The target was the COX assembly mitochondrial protein from Pentapetalae.

Target sequence: MDARGCERLHRALIECHRRVPSDLARASACRHLNSALAQCLVSEVCPDESEAVRSLCASGGTDLKRSQCRQAQLDLSVCLASHQRD

Starting nanobody, numbered sequentially along the chain: QVQLVESGGGVVQTGDSLMLSCTVSGHTSGRMSFGWFRQTPRKQREFVAAIDWDGMLQIYGNSVKGRFTVSRDNAKNMVYLRMNSLKPEDTAVYFCAVLQIWGGGNLPFFWYAYWGQGTQVTVSS

Structure prediction before any mutation:
Amino acid sequence: MDARGCERLHRALIECHRRVPSDLARASACRHLNSALAQCLVSEVCPDESEAVRSLCASGGTDLKRSQCRQAQLDLSVCLASHQRD
Amino acid sequence: QVQLVESGGGVVQTGDSLMLSCTVSGHTSGRMSFGWFRQTPRKQREFVAAIDWDGMLQIYGNSVKGRFTVSRDNAKNMVYLRMNSLKPEDTAVYFCAVLQIWGGGNLPFFWYAYWGQGTQVTVSS
């Protein structure tokens, strides 16, 4: 299921990419839209995985905490890829 | 732009083993995680396995846990999926994917996964 609550941000990002001619310039100029869309999708599409990253990656810590954080990040990346529209 | 090419698919019998390979080419900056997904005509893509950027962490789908192993060779830009004890239910097109490219912080720099074209695996009874 596509995250329809984020549709306006997705359109704005597409438009920003069209108006900025180079990949390097797009990364900077469209940064805020990309961040806003990423946060919207994470909270709507993968809420449990997002919460795990937030809680386990909050600060530096022991080797165990860093390992748990990396696991949570991989879990989130799998969730996001699983919900990507083609 | 990253490009992914899967290989090693084929027709095998129940109980056989098979190893899939994914050749990764193009611009590869930062830390990339990779995944294997599979698709049959009747369903959306199913998650199979994923591996972290340094190869130390792996995740498996419940249906393949214990039978499949994901690995990588960063020097060769290769990702592998070894499939043991194959069943007819494993018949699918298998896709390799770059899951995300990290640009800092706890969220990916670019959200999109990049996908290969897939390789067919068929497991006969």
């Amino acid at each position: 299921m596509d995250a329809r609550g984020c549709e306006r941000l997705h359109r704005a990002l597409i438009e920003c990419h069209r108006r900025v001619p180079s990949d390097l310039a797009r990364a900077s100029a469209c940064r805020h839209l990309n961040s806003a869309l990423a946060q919207c999708l994470v909270s709507e599409v993968c809420p449990d995985e997002s919460e795990a990253v937030r809680s386990l990656c909050a600060s530096g810590g022991t080797d165990l905490k860093r390992s748990q954080c990396r696991q949570a990040q991989l879990d989130l990346s799998v969730c996001l890829a699983s919900h990507q529209r083609d | 732009q990253v490009q992914l090419v899967e290989s090693g698919g084929g027709v095998v019998q129940t109980g056989d083993s098979l190893m899939l390979s994914c050749t990764v080419s193009g611009h590869t900056s930062g830390r990339m995680s990779f995944g294997w997904f599979r698709q049959t005509p009747r369903k959306q893509r199913e998650f199979v396995a994923a591996i972290d950027w340094d190869g130390m962490l792996q995740i498996y789908g419940n249906s393949v846990k214990g039978r499949f192993t994901v690995s990588r060779d960063n020097a060769k830009n290769m990702v592998y999926l070894r499939m043991n004890s194959l069943k007819p239910e494993d018949t699918a097109v298998y896709f390799c994917a770059v899951l995300q490219i990290w640009g800092g912080g706890n969220l990916p720099f670019f959200w999109y996964a990049y996908w290969g074209q897939g390789t067919q695996v068929t497991v006969s009874s």

All structures and binding outcomes here were computed, and none was checked by experiment.

## Step 1

Trp53→Pro in the binder's CDR2 and Trp102→Tyr in its CDR3 left predicted affinity about the same. The tryptophans had rested against target Arg70 and Gln73, respectively, and neither replacement held a steady contact. Those two contacts apparently contributed little at this stage, and the starting design was kept.

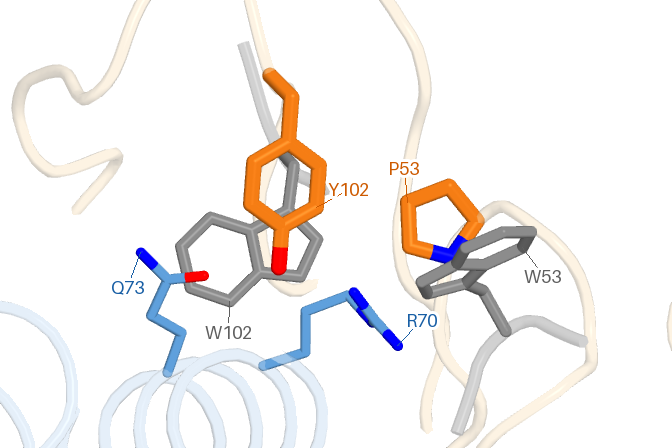
Trp53→Pro and Trp102→Tyr by target Arg70 and Gln73, with old side chains gray, new ones orange and target residues blue. Dashes in these pictures mark polar contacts in a single prediction; the discussion ignores those that don't recur across predictions.

## Step 2

With Ile51→Trp and Asp54→Gln, the nanobody was predicted to bind far more weakly. In CDR2, Ile51 had grazed target Leu74 and Asp54 had formed a salt bridge with target Arg70. Added bulk or lost charge could have been responsible, but the variant could not be placed reliably and was dropped.

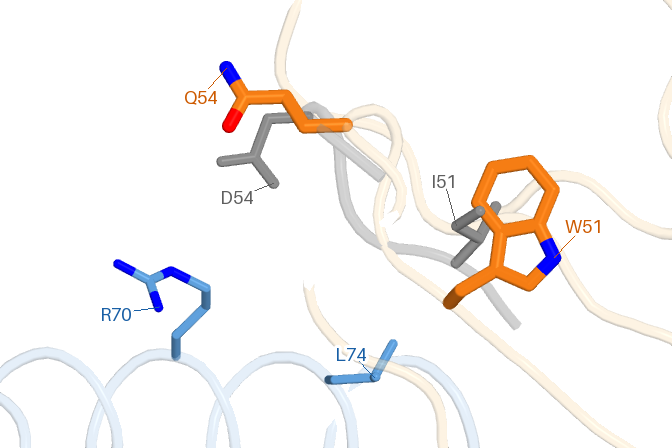
Ile51→Trp and Asp54→Gln near target Arg70 and Leu74.

## Step 3

Asn106→Ser and Phe109→Ile, both in CDR3, made no appreciable difference to predicted binding and were not kept. Position 106 had no lasting partner in either form, and both side chains at 109 only brushed target Asn34, so there was probably little to lose.

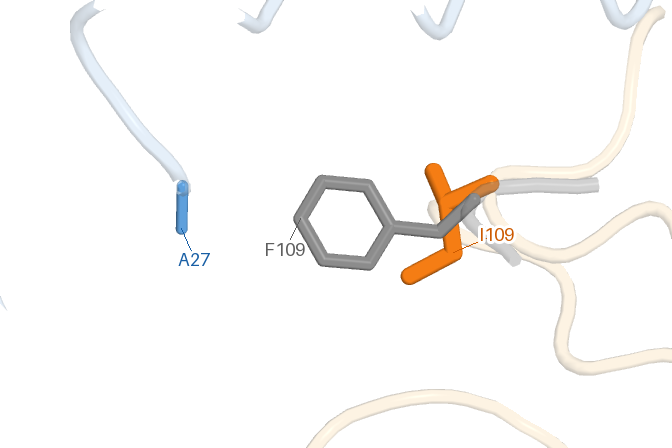
Phe109→Ile shown with target Ala27.

## Step 4

Leu99→Glu and Trp111→Phe gave a much poorer predicted binder, which was discarded. In CDR3, Leu99 had lain against target Ser77, and Trp111 against target Leu41 and Leu80. Burying a carboxylate without a countercharge is costly, making Glu99 a plausible cause, though no dependable model of the complex emerged.

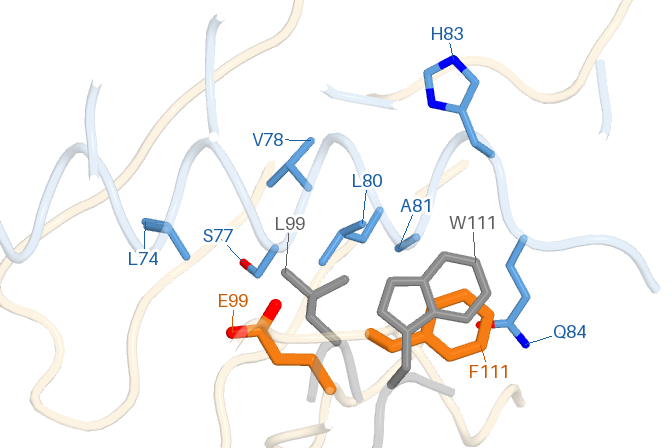
Leu99→Glu and Trp111→Phe laid onto the earlier pose, near target Ser77 and Leu80.

## Step 5

Predicted affinity held roughly level with Trp53→Pro and Gln100→Pro. Binder Pro100 turned a glancing contact into a backbone hydrogen bond to target Ser77 and packing against target Leu80 and Ala81. Meanwhile, target Arg70 lost its contact with binder position 53 and its salt bridges to Asp52 and Asp54. Gains and losses may have cancelled, and the starting design stayed.

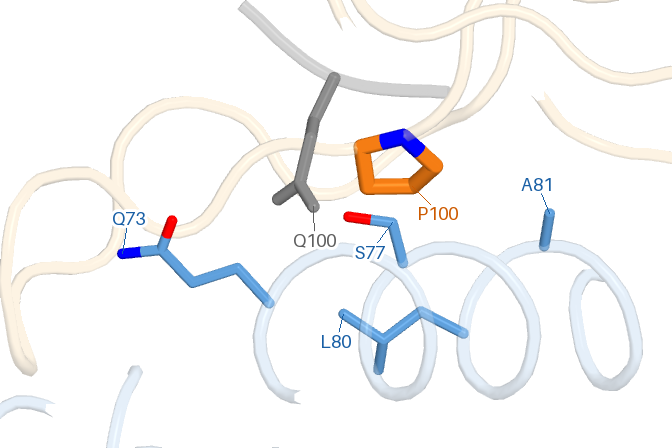
Gln100→Pro beside target Ser77, Leu80 and Ala81.

## Step 6

Ser33→His in CDR1 and Trp111→Leu in CDR3 raised predicted affinity, giving a new best design so far. Ser33 had only skimmed target Leu74, whereas histidine, larger but still polar, lay against target Gln73, Leu74 and Ser77 and hydrogen-bonded to that serine. Leu111 kept target Leu41 but gave up Leu80.

Binder Ile101 and the Trp102 backbone also engaged target Gln73, and Trp102 reached target Ala38. The contacts suggested histidine as the source of the gain, but neither change was tested alone.

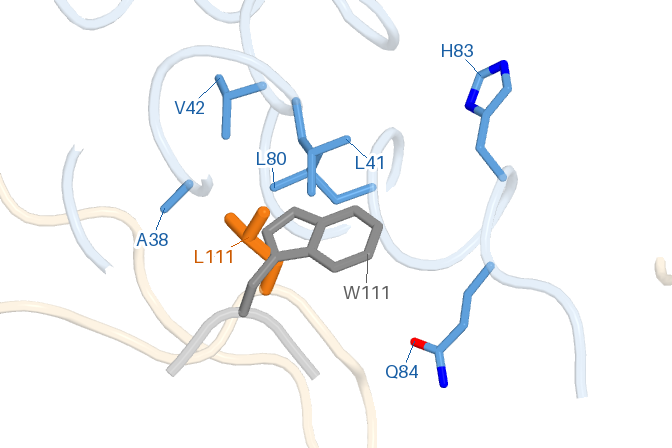
Trp111→Leu among target Ala38, Leu41, Val42 and Leu80.

## Step 7

The design carrying Pro108→Val and Phe109→Glu was expected to be a stronger binder, and both changes were carried forward. The old residues had made only faint contact with target Asn34. Now Glu109 and the Val108 backbone hydrogen-bonded to it, while the valine nestled against target Asn34, Leu37, Ala38 and Leu41. Binder Trp102 added a hydrogen bond to target Gln39.

Unlike proline, valine has a backbone NH to donate, and unlike phenylalanine, glutamate has a side chain that readily accepts hydrogen bonds. Both features plausibly suited an asparagine at the edge of a nonpolar patch.

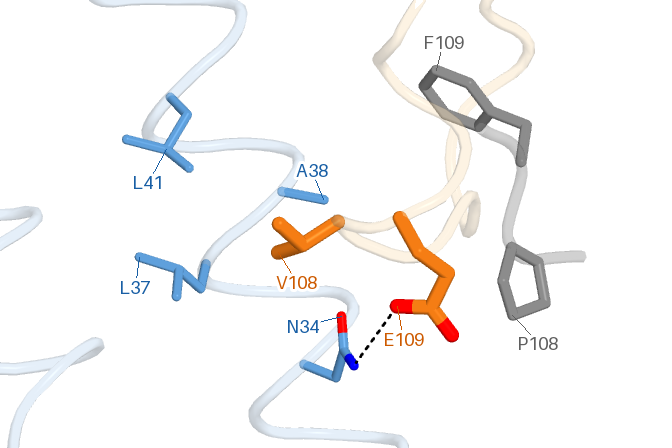
Pro108→Val and Phe109→Glu by target Asn34, Leu37, Ala38 and Leu41, with the old binder laid onto the new pose.

## Step 8

After Gly104→Pro and Leu107→Gly, the nanobody was predicted to bind more tightly and became the best design so far. Pro104 brushed target Gln39, as glycine had, and also Val53. Leu107 had leaned on target Arg31, Asn34 and Ser35, whereas Gly107 made only light contacts. The Trp102 hydrogen bond to target Gln39 and some Val108 packing disappeared too.

The contacts did not explain the gain. Proline restricts a backbone and glycine frees it, so the pair may have favored the bound shape of CDR3.

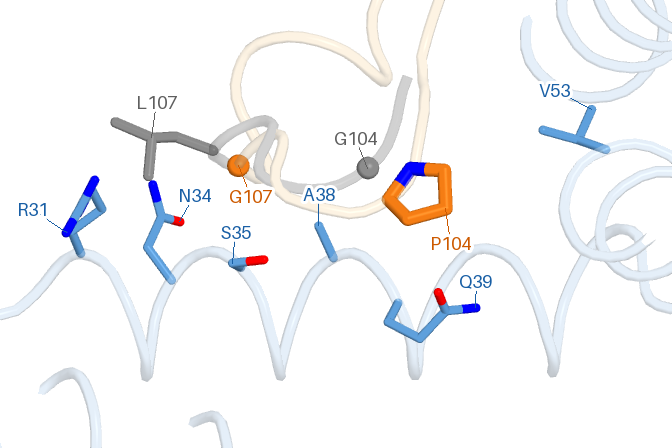
Gly104→Pro and Leu107→Gly near target Arg31, Asn34, Ser35, Gln39 and Val53.

## Step 9

Val108→Leu and Leu111→Ala lowered predicted affinity sharply and were rejected. The binder shifted, and position 108 lost its backbone bond to target Asn34 and its hold on Leu37 and Ala38. Leu111 had by now spanned target Ala38, Leu41 and Val42, but alanine reached only Ala38. Uncovering this hydrophobic patch probably hurt.

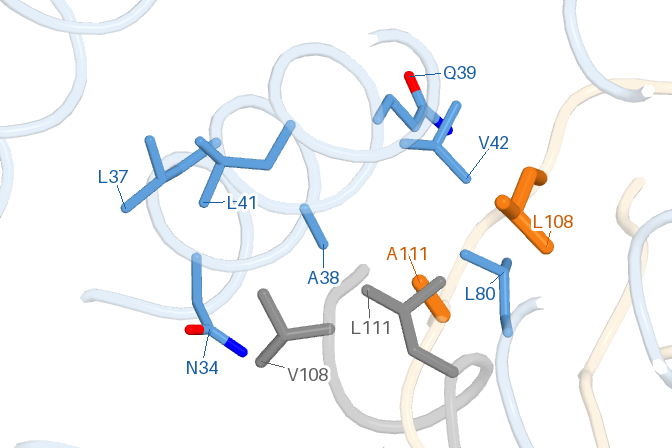
Val108→Leu and Leu111→Ala with target Asn34, Ala38, Leu41 and Val42.

## Step 10

A far weaker binder was predicted for Ala50→Leu with Gly107→Arg, and neither was kept. Ala50 had sat lightly by target Leu74 and Val78, and Gly107 by target Asn34, Ser35 and Ala38. Either larger side chain might have crowded the interface, but there was no trustworthy bound structure to inspect.

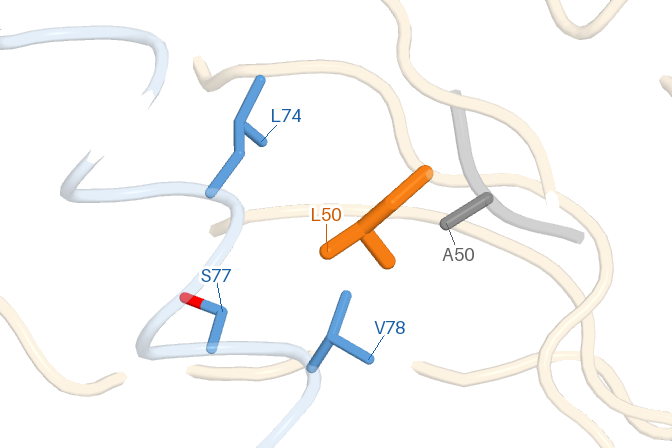
Ala50→Leu near target Leu74, Ser77 and Val78.

## Step 11

Asp54→Trp and Ile101→Ser made the design a much poorer predicted binder and were set aside. Tryptophan could not replace the salt bridge to target Arg70, and the small serine lost isoleucine's contact with target Gln73. Binder His33 also let go of target Gln73 and Ser77, suggesting that Ile101 had helped support it.

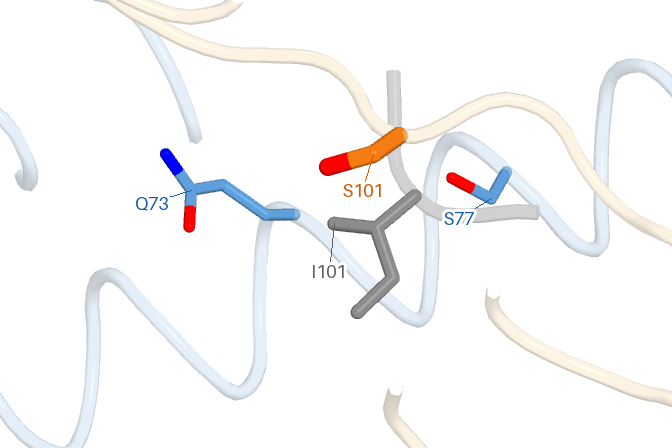
Ile101→Ser beside target Gln73 and Ser77.

## Step 12

Predicted affinity was far lower with Ala50→Leu and Asp52→His, so both were dropped. Leu50 pressed more closely on target Leu74, and His52 traded the salt bridge to target Arg70 for packing there and a hydrogen bond to target Gln73. However, framework Phe37 and Arg45 lost contacts with target Ser82 and Gln84. The new local contacts apparently could not offset the losses.

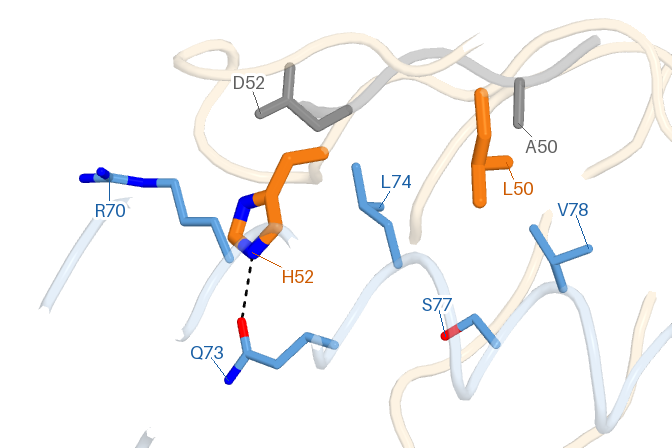
Ala50→Leu and Asp52→His with target Arg70, Gln73 and Leu74.

## Step 13

The variant with Asp52→Val and Leu99→His was expected to bind much more weakly and went no further. Val52 retained target Leu74 but had no charge to pair with Arg70. His99 hydrogen-bonded to target Ser77 and exchanged Val78 for Leu80, while binder Gln100 lost its backbone bond to that serine. The new bond may simply have displaced an existing one.

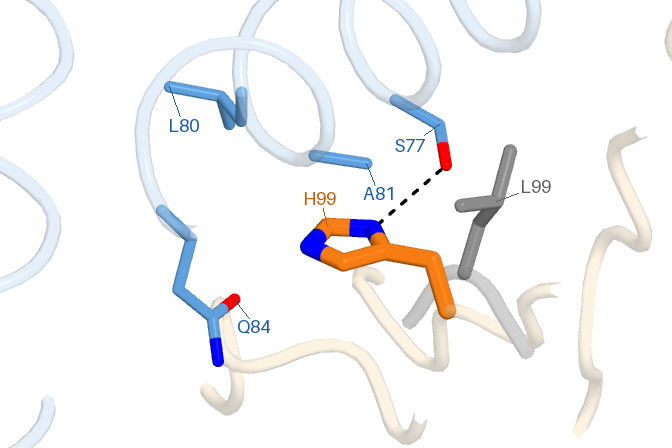
Leu99→His by target Ser77 and Leu80, with the old binder laid onto the new pose.

## Step 14

Ala50→Ser and Leu57→Ser brought a large fall in predicted affinity and were not adopted. Ser50 sat closer against target Leu74, while Ser57 kept target Arg70 but lost Gln71. Binder Trp53 and Ile59 parted from target Arg70 and Val78, respectively. Small polar residues probably covered this helix less well than nonpolar ones.

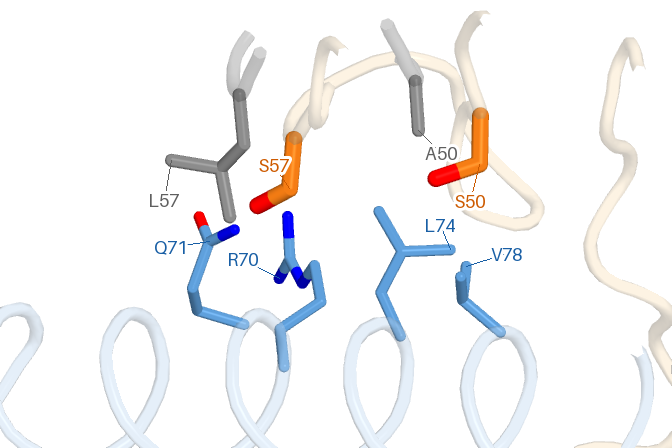
Ala50→Ser and Leu57→Ser near target Arg70, Gln71, Leu74 and Val78.

## Step 15

With Ile51→Phe and Tyr112→Arg, the design was a far poorer predicted binder and was discarded. Position 51 still grazed target Leu74 and position 112 still met target Gln84, so the direct contacts offered no explanation. Binder Gln100, Ile101 and Trp102 lost contacts while other CDR3 contacts formed, hinting at an unfavorable loop rearrangement.

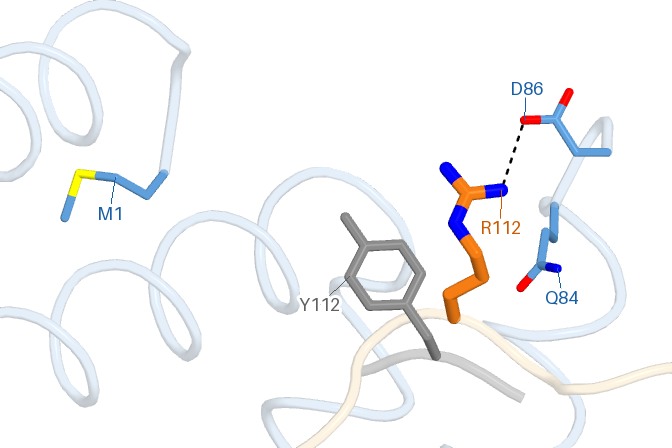
Tyr112→Arg with target Met1, Gln84 and Asp86.

## Step 16

Gly105→Ser and Leu111→Val were predicted to weaken binding greatly, and neither was retained. The backbone hydrogen bond from position 105 to target Ser35 vanished, perhaps because it needed a conformation easier for glycine. Valine, shorter than leucine, lost target Ala38, Leu41 and Val42.

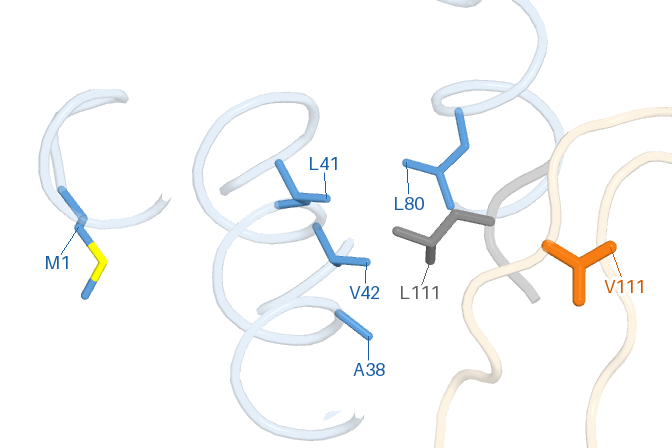
Leu111→Val by target Ala38, Leu41 and Val42.

## Step 17

Much lower predicted affinity followed Ile101→Thr and Leu111→Ile, which were also dropped. Thr101 lost target Gln73, and binder His33 released target Gln73 and Ser77, echoing step 11. Ile111 kept target Ala38 but faced Asn34 and Leu37 instead of Leu41 and Val42. Isoleucine matches leucine in size but branches nearer the backbone, so shape may have mattered.

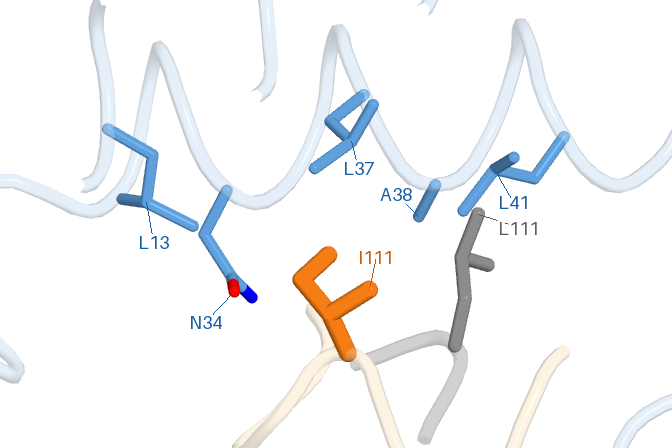
Leu111→Ile near target Asn34, Leu37, Ala38 and Leu41, with the old binder laid onto the new pose.

## Step 18

His33→Asp with Leu111→Ile was expected to give a far weaker binder and was rejected. Asp33 kept the hydrogen bond to target Ser77 and gained a salt bridge to Arg70, but lost Gln73. The binder moved, leaving Ile111 without a stable partner. An extra charge pair seemingly could not repay the lost packing.

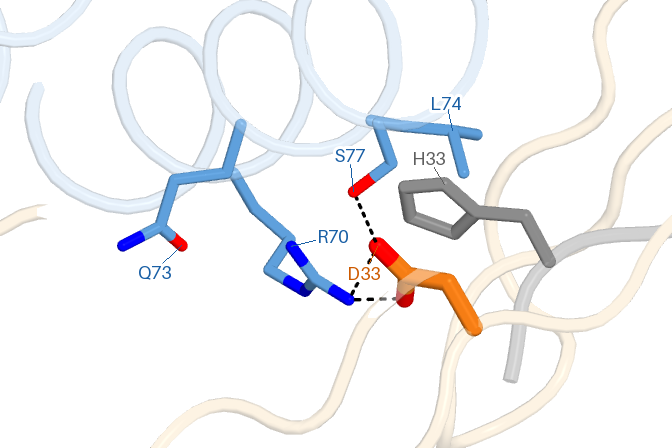
His33→Asp among target Arg70, Gln73, Leu74 and Ser77.

## Step 19

Leu57→Ala and Leu111→Gly produced a much poorer predicted binder, leaving the best design so far in place. Leu57 had covered target Arg70 and Gln71, and Leu111 target Ala38, Leu41 and Val42, but their replacements made only slight contacts. The binder shifted and Val108 lost its backbone bond to target Asn34, consistent with one or both leucines acting as anchors.

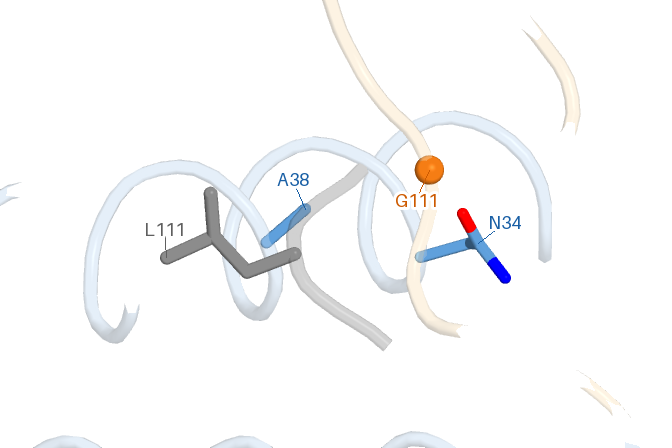
Leu111→Gly by target Asn34 and Ala38, with the old binder laid onto the new pose.

## The resulting design

The overall best came from step 8 and carried Ser33→His, Gly104→Pro, Leu107→Gly, Pro108→Val, Phe109→Glu and Trp111→Leu. It was predicted to bind far more tightly than the start, with moderate confidence in the modelled interface.

Final sequence: QVQLVESGGGVVQTGDSLMLSCTVSGHTSGRMHFGWFRQTPRKQREFVAAIDWDGMLQIYGNSVKGRFTVSRDNAKNMVYLRMNSLKPEDTAVYFCAVLQIWGPGNGVEFLYAYWGQGTQVTVSS

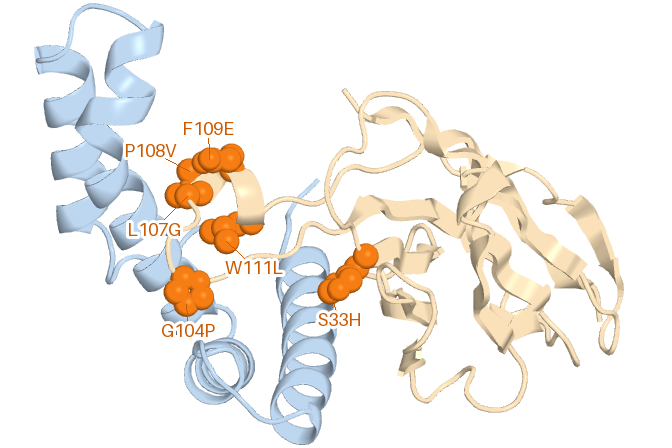
The final complex, with the target pale blue, the binder pale orange and side chains that differ from the start as orange spheres.

## What this target wanted

Along the target helix from Arg70 to Ser82, the predictions favored a polar ring at binder position 33 to hydrogen-bond with target Ser77, surrounded by nonpolar binder residues Phe37, Phe47, Leu57, Ile59, Leu99 and Ile101. Aspartates at binder positions 52 and 54 paired with target Arg70, although step 5 lost those bridges without a net penalty. Binder Arg45, Tyr112 and Ala113 held target Gln84.

On the target helix from Asn34 to Val42, they favored hydrophobic cover from binder Trp102, Val108 and Leu111, with hydrogen bonds from Glu109 and the backbones of Gly105 and Val108. Pro104 and Gly107 possibly shaped that loop.

The predictions disfavored variants that shortened or reshaped binder Leu111, put polar residues at 57, 99 or 101, enlarged 50 or 51, or replaced either aspartate. Because changes always came in pairs, each of these single-position preferences remained an inference.